# Side-chain changes in a minibinder against cytochrome c

The target was a cytochrome c, a member of the family of heme proteins known for carrying electrons.

Target sequence: MHVISWGLISLLSVSLYAAPSGETLFQGNCVTCHDYTKTLSAPAIKEIQARYKNVFQTKEAFVSFTVRWLNAPDAKRAILQDAVKKFELMPTIGVDQESLEAIAEFLYDGSF

The site combined a helical stretch around target residues T24 to C33, a mostly loop segment from F87 to V95, and residues nearer the N-terminus. The binder was a helical minibinder of 69 residues.

Starting binder: SKEKEEAYYFFLKNKFYIIRLYKKYPSKQLQRMLDAFNYREKELSKSEEFQKVKAKYEKEFAKLDAKLN

Modelled complex:
């Protein structure tokens, strides 16, 4: 008695697509206004990182707030209230959630 | 490189939207942002790779601009 098994071996299509890194996304979306070390038209990223790390005790809290901020900037929720007064509220940058997370992780992990 | 092309594309896309926002709602904040974009574009334009990316997407942004009006 022959059992015919129709096992279709799915060839995994290995996508070489790689999402942009947090650094690449920062370079394209953020650095124009947020210099790494100089506060010119917006707070320097080094200052933002230091002040956020003073407020948030974990990477998870830091990243969660940063994603929420980038998605919907709100003057009432700003960590850098002095910067909002000086430079006004930053606009939304119009990138997807995964990209916001990558940017926020780069902001936490980066050496500025 | 692919990473540089992606960063240049994001820069151009953001500049496109800031210009449109300024035209609709002019403000000192948006003018300062445009000044920052113009300054950085002057530096980026020294790169042949940036010029190629700008040319590659120029028609796409022109079509999008017409569609959004």
């Amino acid at each position: 008695m022959h059992v015919i098994s129709w096992g279709l071996i799915s060839l995994l299509s290995v996508s070489l697509y790689a999402a942009p890194s947090g650094e690449t996304l920062f370079q394209g979306n953020c650095v124009t206004c947020h210099d790494y070390t100089k506060t010119l038209s917006a707070p320097a990223i080094k200052e933002i990182q230091a002040r956020y790390k003073n407020v948030f005790q974990t990477k998870e809290a830091f990243v969660s707030f940063t994603v929420r901020w980038l998605n919907a900037p709100d003057a009432k929720r700003a960590i850098l209230q002095d910067a909002v007064k000086k430079f006004e509220l930053m606009p939304t940058i119009g990138v997807d959630q995964e990209s916001l997370e990558a940017i926020a992780e780069f902001l936490y992990d980066g050496s500025f | 490189s692919k990473e540089k092309e992606e960063a240049y594309y994001f820069f151009l896309k953001n500049k496109f939207y800031i210009i449109r926002l300024y035209k609709k709602y002019p403000s000192k904040q948006l003018q300062r942002m445009l000044d920052a974009f113009n300054y950085r574009e002057k530096e980026l334009s020294k790169s042949e790779e940036f010029q190629k990316v700008k040319a590659k997407y120029e028609k796409e942004f022109a079509k999008l601009d017409a569609k959004l009006n």

All structures and shifts in binding were computed, and none was checked by experiment. Each mutant was made from the best design so far, called the parent.

## 1. F10N and R40Q

Put simply, F10N with R40Q was predicted to make the binder stick far less tightly. In the parent, F10 on helix 1 had rested against target P20, L25, G28 and N29. R40 on helix 2 had hydrogen-bonded to target Q27 and leaned on T32. The mutant could not be placed reliably, so its contacts were unknown, and either change could have been responsible. The parent was kept.

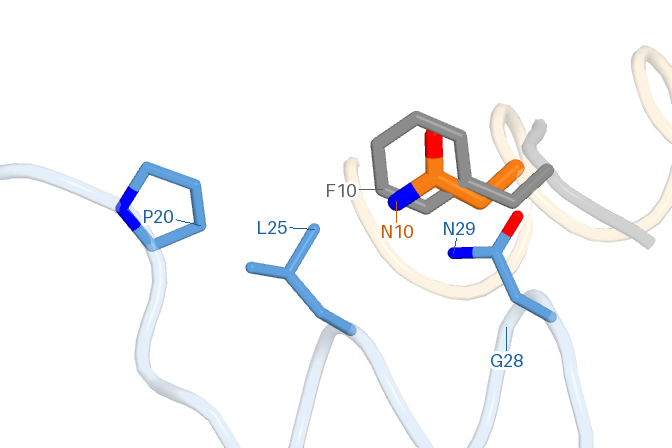
F10N beside target P20, L25, G28 and N29, with the old side chain gray, the new one orange and target residues blue. Here and below, any dashes link polar atoms that lie close in one sampled model; the description keeps to bonds found in a majority of the models.

## 2. E3Y and R32F

Following E3Y and R32F, the binder was expected to bind less tightly. Binder E3 had only grazed target T24, and binder R32 had only grazed target F87 and E88. With aromatic rings replacing both charges, no dependable binding geometry emerged. Such faint contacts did not explain the loss, and both changes were dropped.

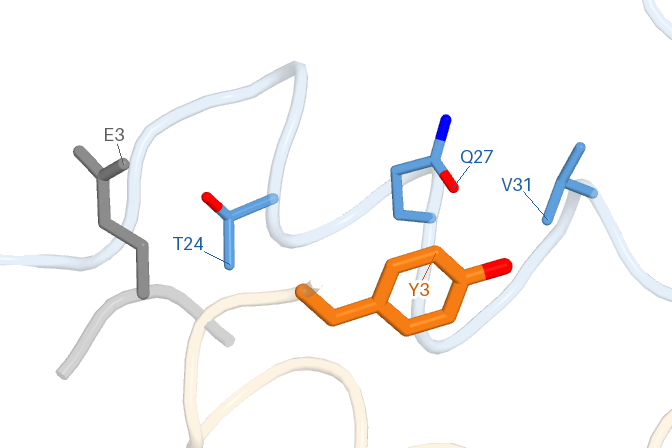
E3Y overlaid on the parent's pose, near target T24, Q27 and V31.

## 3. E6I, A7Y, Q29G and A36S

E6I, A7Y, Q29G and A36S, placed in the parent, shifted predicted binding very unfavorably. Binder E6, A7 and A36 had touched target P20, Q27 and T32, respectively. Binder Q29 had lain against target E88 and hydrogen-bonded to the L89 backbone. Glycine would remove that side chain and might loosen helix 2, but the complex was too uncertain to single out any change. None was retained.

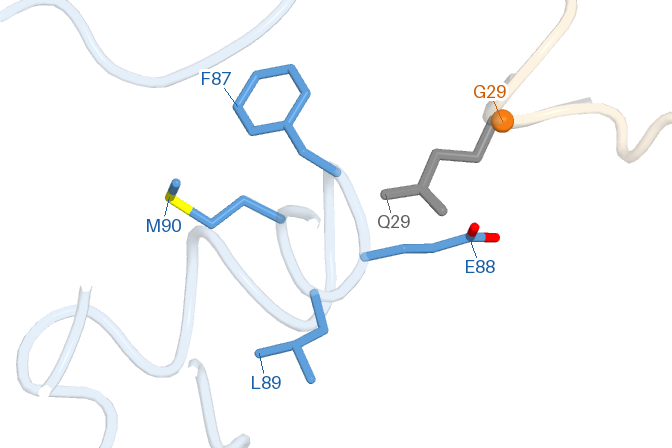
Q29G overlaid on the parent's pose, beside target F87, E88, L89 and M90.

## 4. F37H

In short, F37H made the modelled binder stick less tightly. F37 on helix 2 had covered target T32, whereas the histidine mutant had no trustworthy placement. A nonpolar ring probably suited the threonine's methyl group better than a smaller, polar one. Phenylalanine stayed.

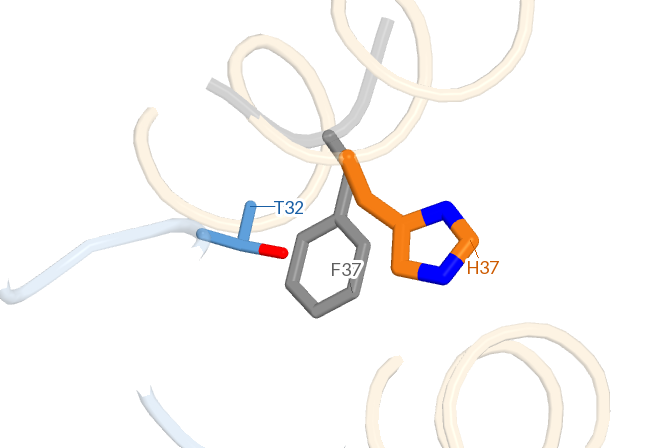
F37H next to target T32.

## 5. E3K

After E3K, the binder was predicted to bind far less tightly. Binder E3 had merely brushed target T24, and the mutant's position was unresolved, so contacts offered little explanation. The charge reversal may have mattered, since acidic residues generally stabilize the start of a helix. The parent stood.

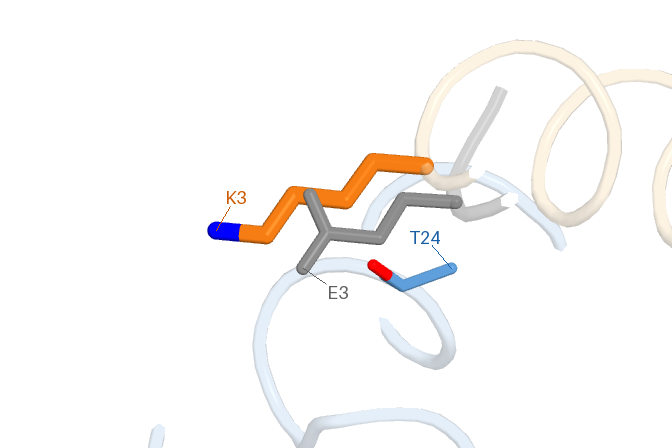
E3K next to target T24.

## 6. F10L

F10L, introduced into the parent, shifted computed binding favorably. The phenylalanine had touched target P20, L25, G28 and N29, while the leucine touched only G28, and binder E6 gained contact with target T24. Binding was thus predicted to improve even as position 10 touched less of the target. Leucine may have fitted more comfortably against the target helix at G28 while remaining hydrophobic. This mutant became the parent.

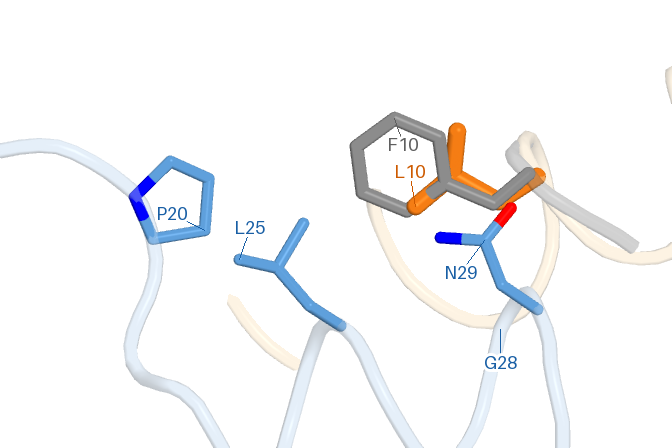
F10L among target P20, L25, G28 and N29.

## 7. E3F and A36S

Put simply, E3F with A36S loosened the predicted hold on the target. Binder E3 had skimmed target S21 and T24, and F3 now lay against T24 and Q27. Binder S36 touched target T32 as the alanine had, while binder R40 lost its hydrogen bond to target Q27. The added packing apparently did not offset the costs, which may have included losing the acidic residue or placing serine in a helix. Neither change was kept.

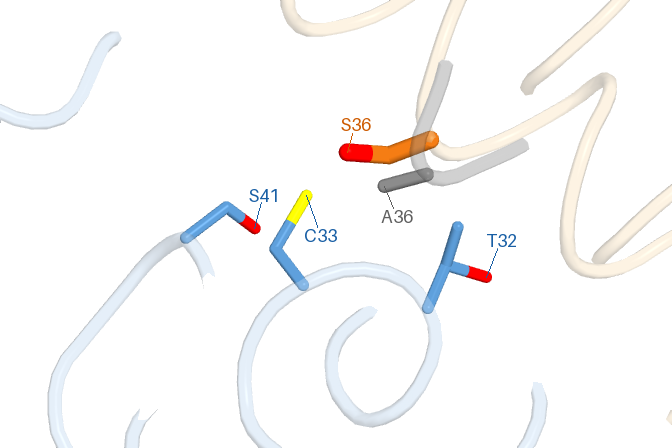
A36S near target T32, C33 and S41.

## 8. L10F and R40N

Following L10F and R40N, the binder was expected to bind far less tightly. Binder L10 had touched target G28, and binder R40 had reached across target V31 and T32 and bonded to Q27. The mutant gave no reliable complex. Restoring F10 undid the earlier gain, but the size of the drop suggested that the short asparagine was also a poor substitute for arginine. The parent remained.

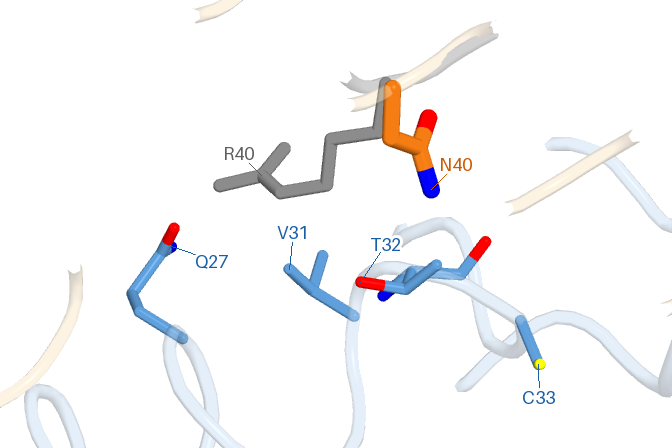
R40N overlaid on the parent's pose, with target Q27, V31, T32 and C33.

## 9. E3L and Q29H

E3L and Q29H, placed in the parent, moved predicted binding sharply downward. Binder E3 had been marginal at the interface, whereas binder Q29 had contacted target E88 and the L89 backbone. A rigid histidine might have missed that backbone hydrogen bond, but the new contacts were uncertain and position 3 had also lost its charge. Both were discarded.

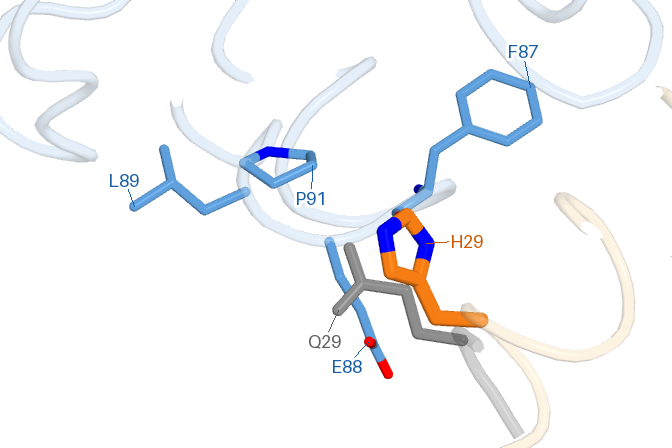
Q29H beside target F87, E88, L89 and P91.

## 10. F11E and R32L

In plain terms, F11E with R32L made the modelled binder stick far less tightly. Binder F11 had packed against target T32 and shared a backbone-to-backbone hydrogen bond with G28. In this parent, R32 formed a salt bridge with target E88. No convincing arrangement was found for the mutant. Burying a charge and removing the salt bridge were both plausible costs, and the parent was retained.

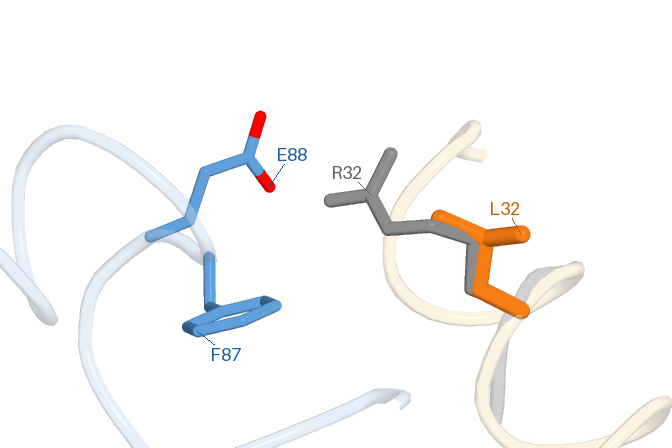
R32L overlaid on the parent's pose, near target F87 and E88.

## 11. F11M, Q29N, M33K and R40S

With F11M, Q29N, M33K and R40S, the binder was predicted to bind much more weakly. Binder F11 and R40 had met the target helix around T32, while binder Q29 and M33 had met the loop at E88, L89 and P91. The mutant could not be positioned with confidence. Disturbing both patches at once probably hurt, although individual effects were inseparable. All four were dropped.

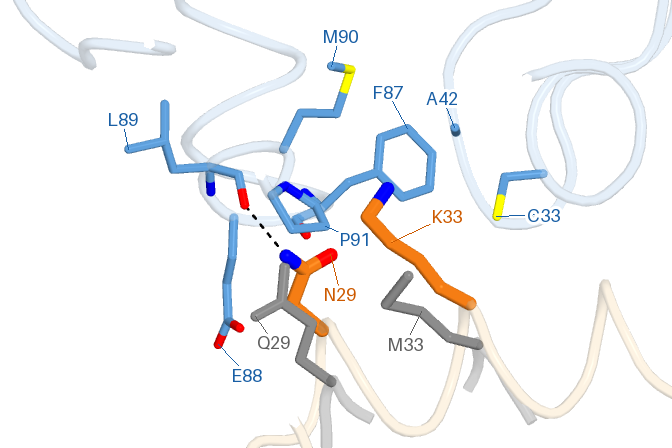
Q29N and M33K near target C33, A42 and F87 through P91.

## 12. L10A and R32E

L10A and R32E, added to the parent, shifted computed binding very unfavorably. Alanine cut back the side chain that had met target G28, and glutamate put a negative charge where arginine had paired with target E88. Lost packing, repulsion or both could have contributed, though no reliable structure showed which. The parent was unchanged.

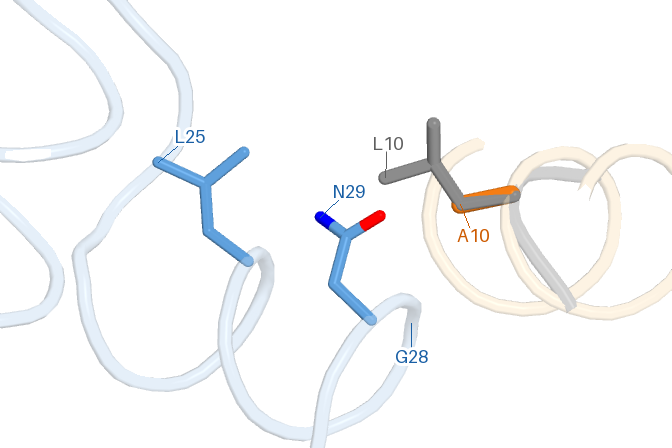
L10A overlaid on the parent's pose, beside target L25, G28 and N29.

## 13. A7E and Q29K

Put simply, A7E with Q29K was predicted to make the binder stick more tightly. Binder E7 rested on target Q27, as A7 had. Binder K29 kept the contact with target E88 but hydrogen-bonded to the backbone of F87 instead of L89. Lysine plausibly suited a backbone carbonyl beside an acidic residue, though neither change was tested alone. Binder R40 lost its bond to target Q27, which suggested that this bond was dispensable. Both changes were carried forward.

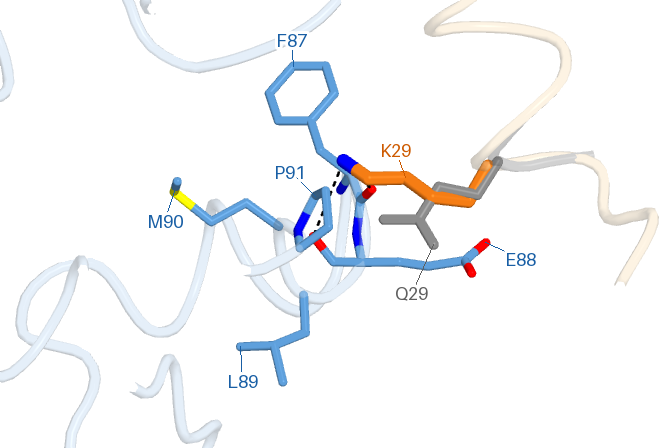
Q29K beside target F87 through P91.

## 14. N14Q, R20H, A62E and D65L

Following N14Q, R20H, A62E and D65L, the binder was expected to bind more tightly. N14 on helix 1 had hydrogen-bonded to target N29 and the G28 backbone. The longer Q14 kept the N29 bond and reached target I93, packing against it and bonding to its backbone. Binder positions 20, 62 and 65 had no persistent target contact before or after.

Elsewhere, binder Y17 gained contact with target I93 and G94, and binder L10 with target T24, while binder A36 left target T32. Glutamine's bridge between helix and loop was a plausible contributor, but indirect effects of the other changes could not be excluded. This mutant became the parent.

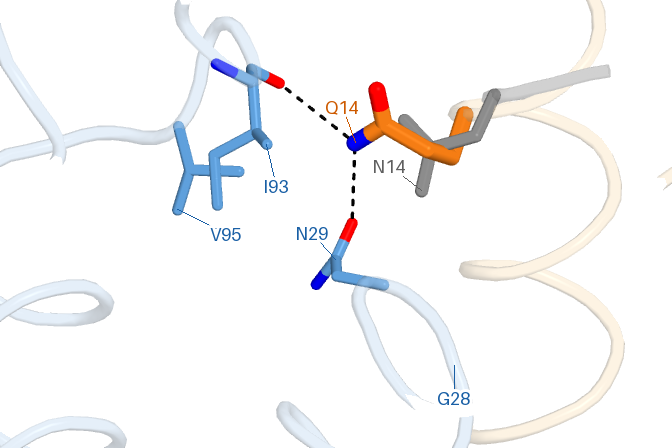
N14Q among target G28, N29, I93 and V95.

## 15. E3D and E48P

E3D and E48P, placed in the parent, shifted predicted binding favorably. Binder D3 kept the negative charge and still only grazed target T24, and position 48 on helix 3 made no lasting target contact in either form. Hydrogen bonds appeared from binder E7 to target Q27, from the binder F11 backbone to the target G28 backbone, and from binder K29 to the target E88 backbone. Binder L10 and Q14 stopped packing against target T24 and I93, respectively. The benefit seemed indirect and could not be assigned to either change. Both were kept.

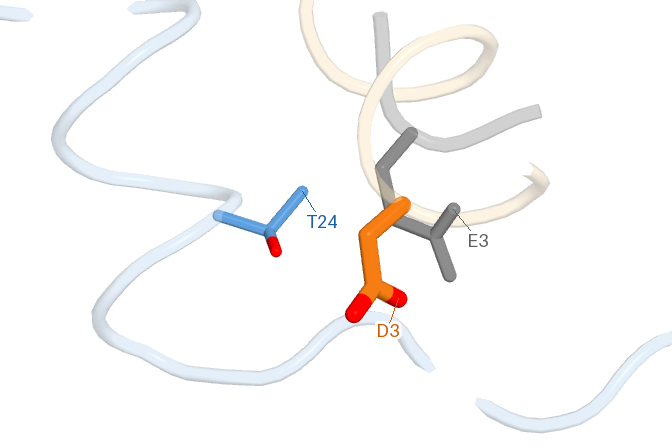
E3D next to target T24.

## 16. K13P and Y17T

In short, K13P with Y17T made the modelled binder stick far less tightly. Binder K13 had touched and hydrogen-bonded to target S10. Binder Y17 had lain against target W6 and I93 and bonded to the T92 backbone. The mutant's placement was uncertain. Proline may have disrupted helix 1, and threonine lacked the reach and ring of tyrosine. Neither was adopted.

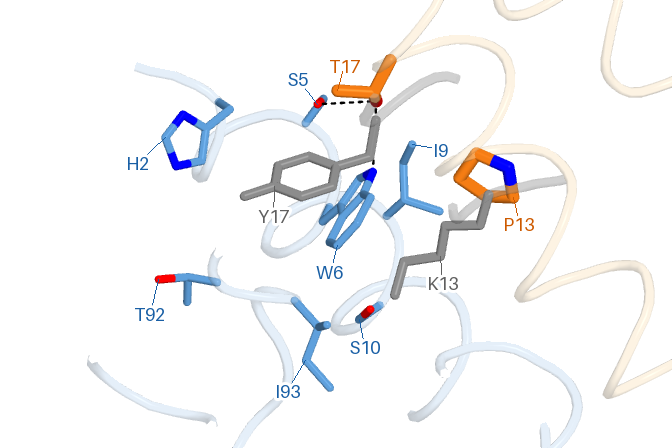
Y17T and K13P near target W6, I9, S10, T92 and I93.

## The best design and what the target favored

Mutant 15 was the best overall and was predicted to bind far better than the starting design. It carried E3D, A7E, F10L, N14Q, R20H, Q29K, E48P, A62E and D65L.

Final binder: SKDKEEEYYLFLKQKFYIIHLYKKYPSKKLQRMLDAFNYREKELSKSPEFQKVKAKYEKEFEKLLAKLN

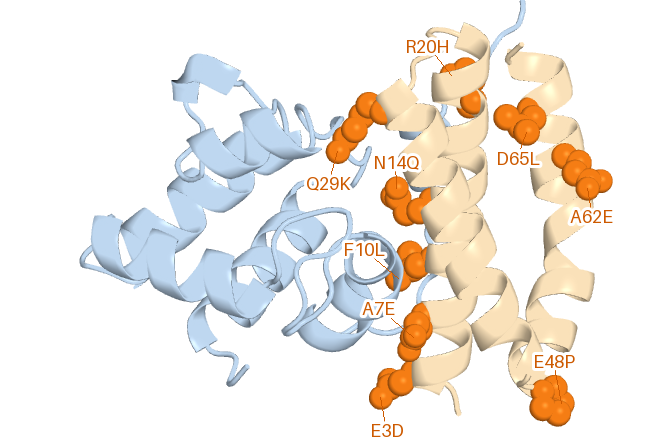
The final complex, with the target pale blue, the binder pale orange and side chains that differ from the start as orange spheres.

This interface was modelled with confidence. Against the target stretch from L25 to T32, the predictions favored hydrophobic binder residues: leucine over phenylalanine at 10, and phenylalanine over histidine at 37, each supported by a single change. Around them, binder E7 bonded to target Q27, the binder F11 backbone met target G28, and the long binder R40 covered target V31 and T32.

Along the target segment from F87 to I93, the favored designs offered long hydrogen-bond donors at binder Q14, Y17 and K29. Binder R32 supplied a positive charge for target E88, and binder L21 and M33 gave target P91 nonpolar partners. Target W6 was surrounded by binder F16, Y17, H20, F61, L64 and L68, suggesting a preference for rings and hydrophobic side chains, although that patch was little tested.

The predictions favored keeping binder position 3 acidic and avoiding lysine there. With less certainty, because the changes came in groups, they also argued against small or polar residues at 10, charge at 11 or 33, loss of arginine at 32 or 40, proline at 13, and a short side chain at 17.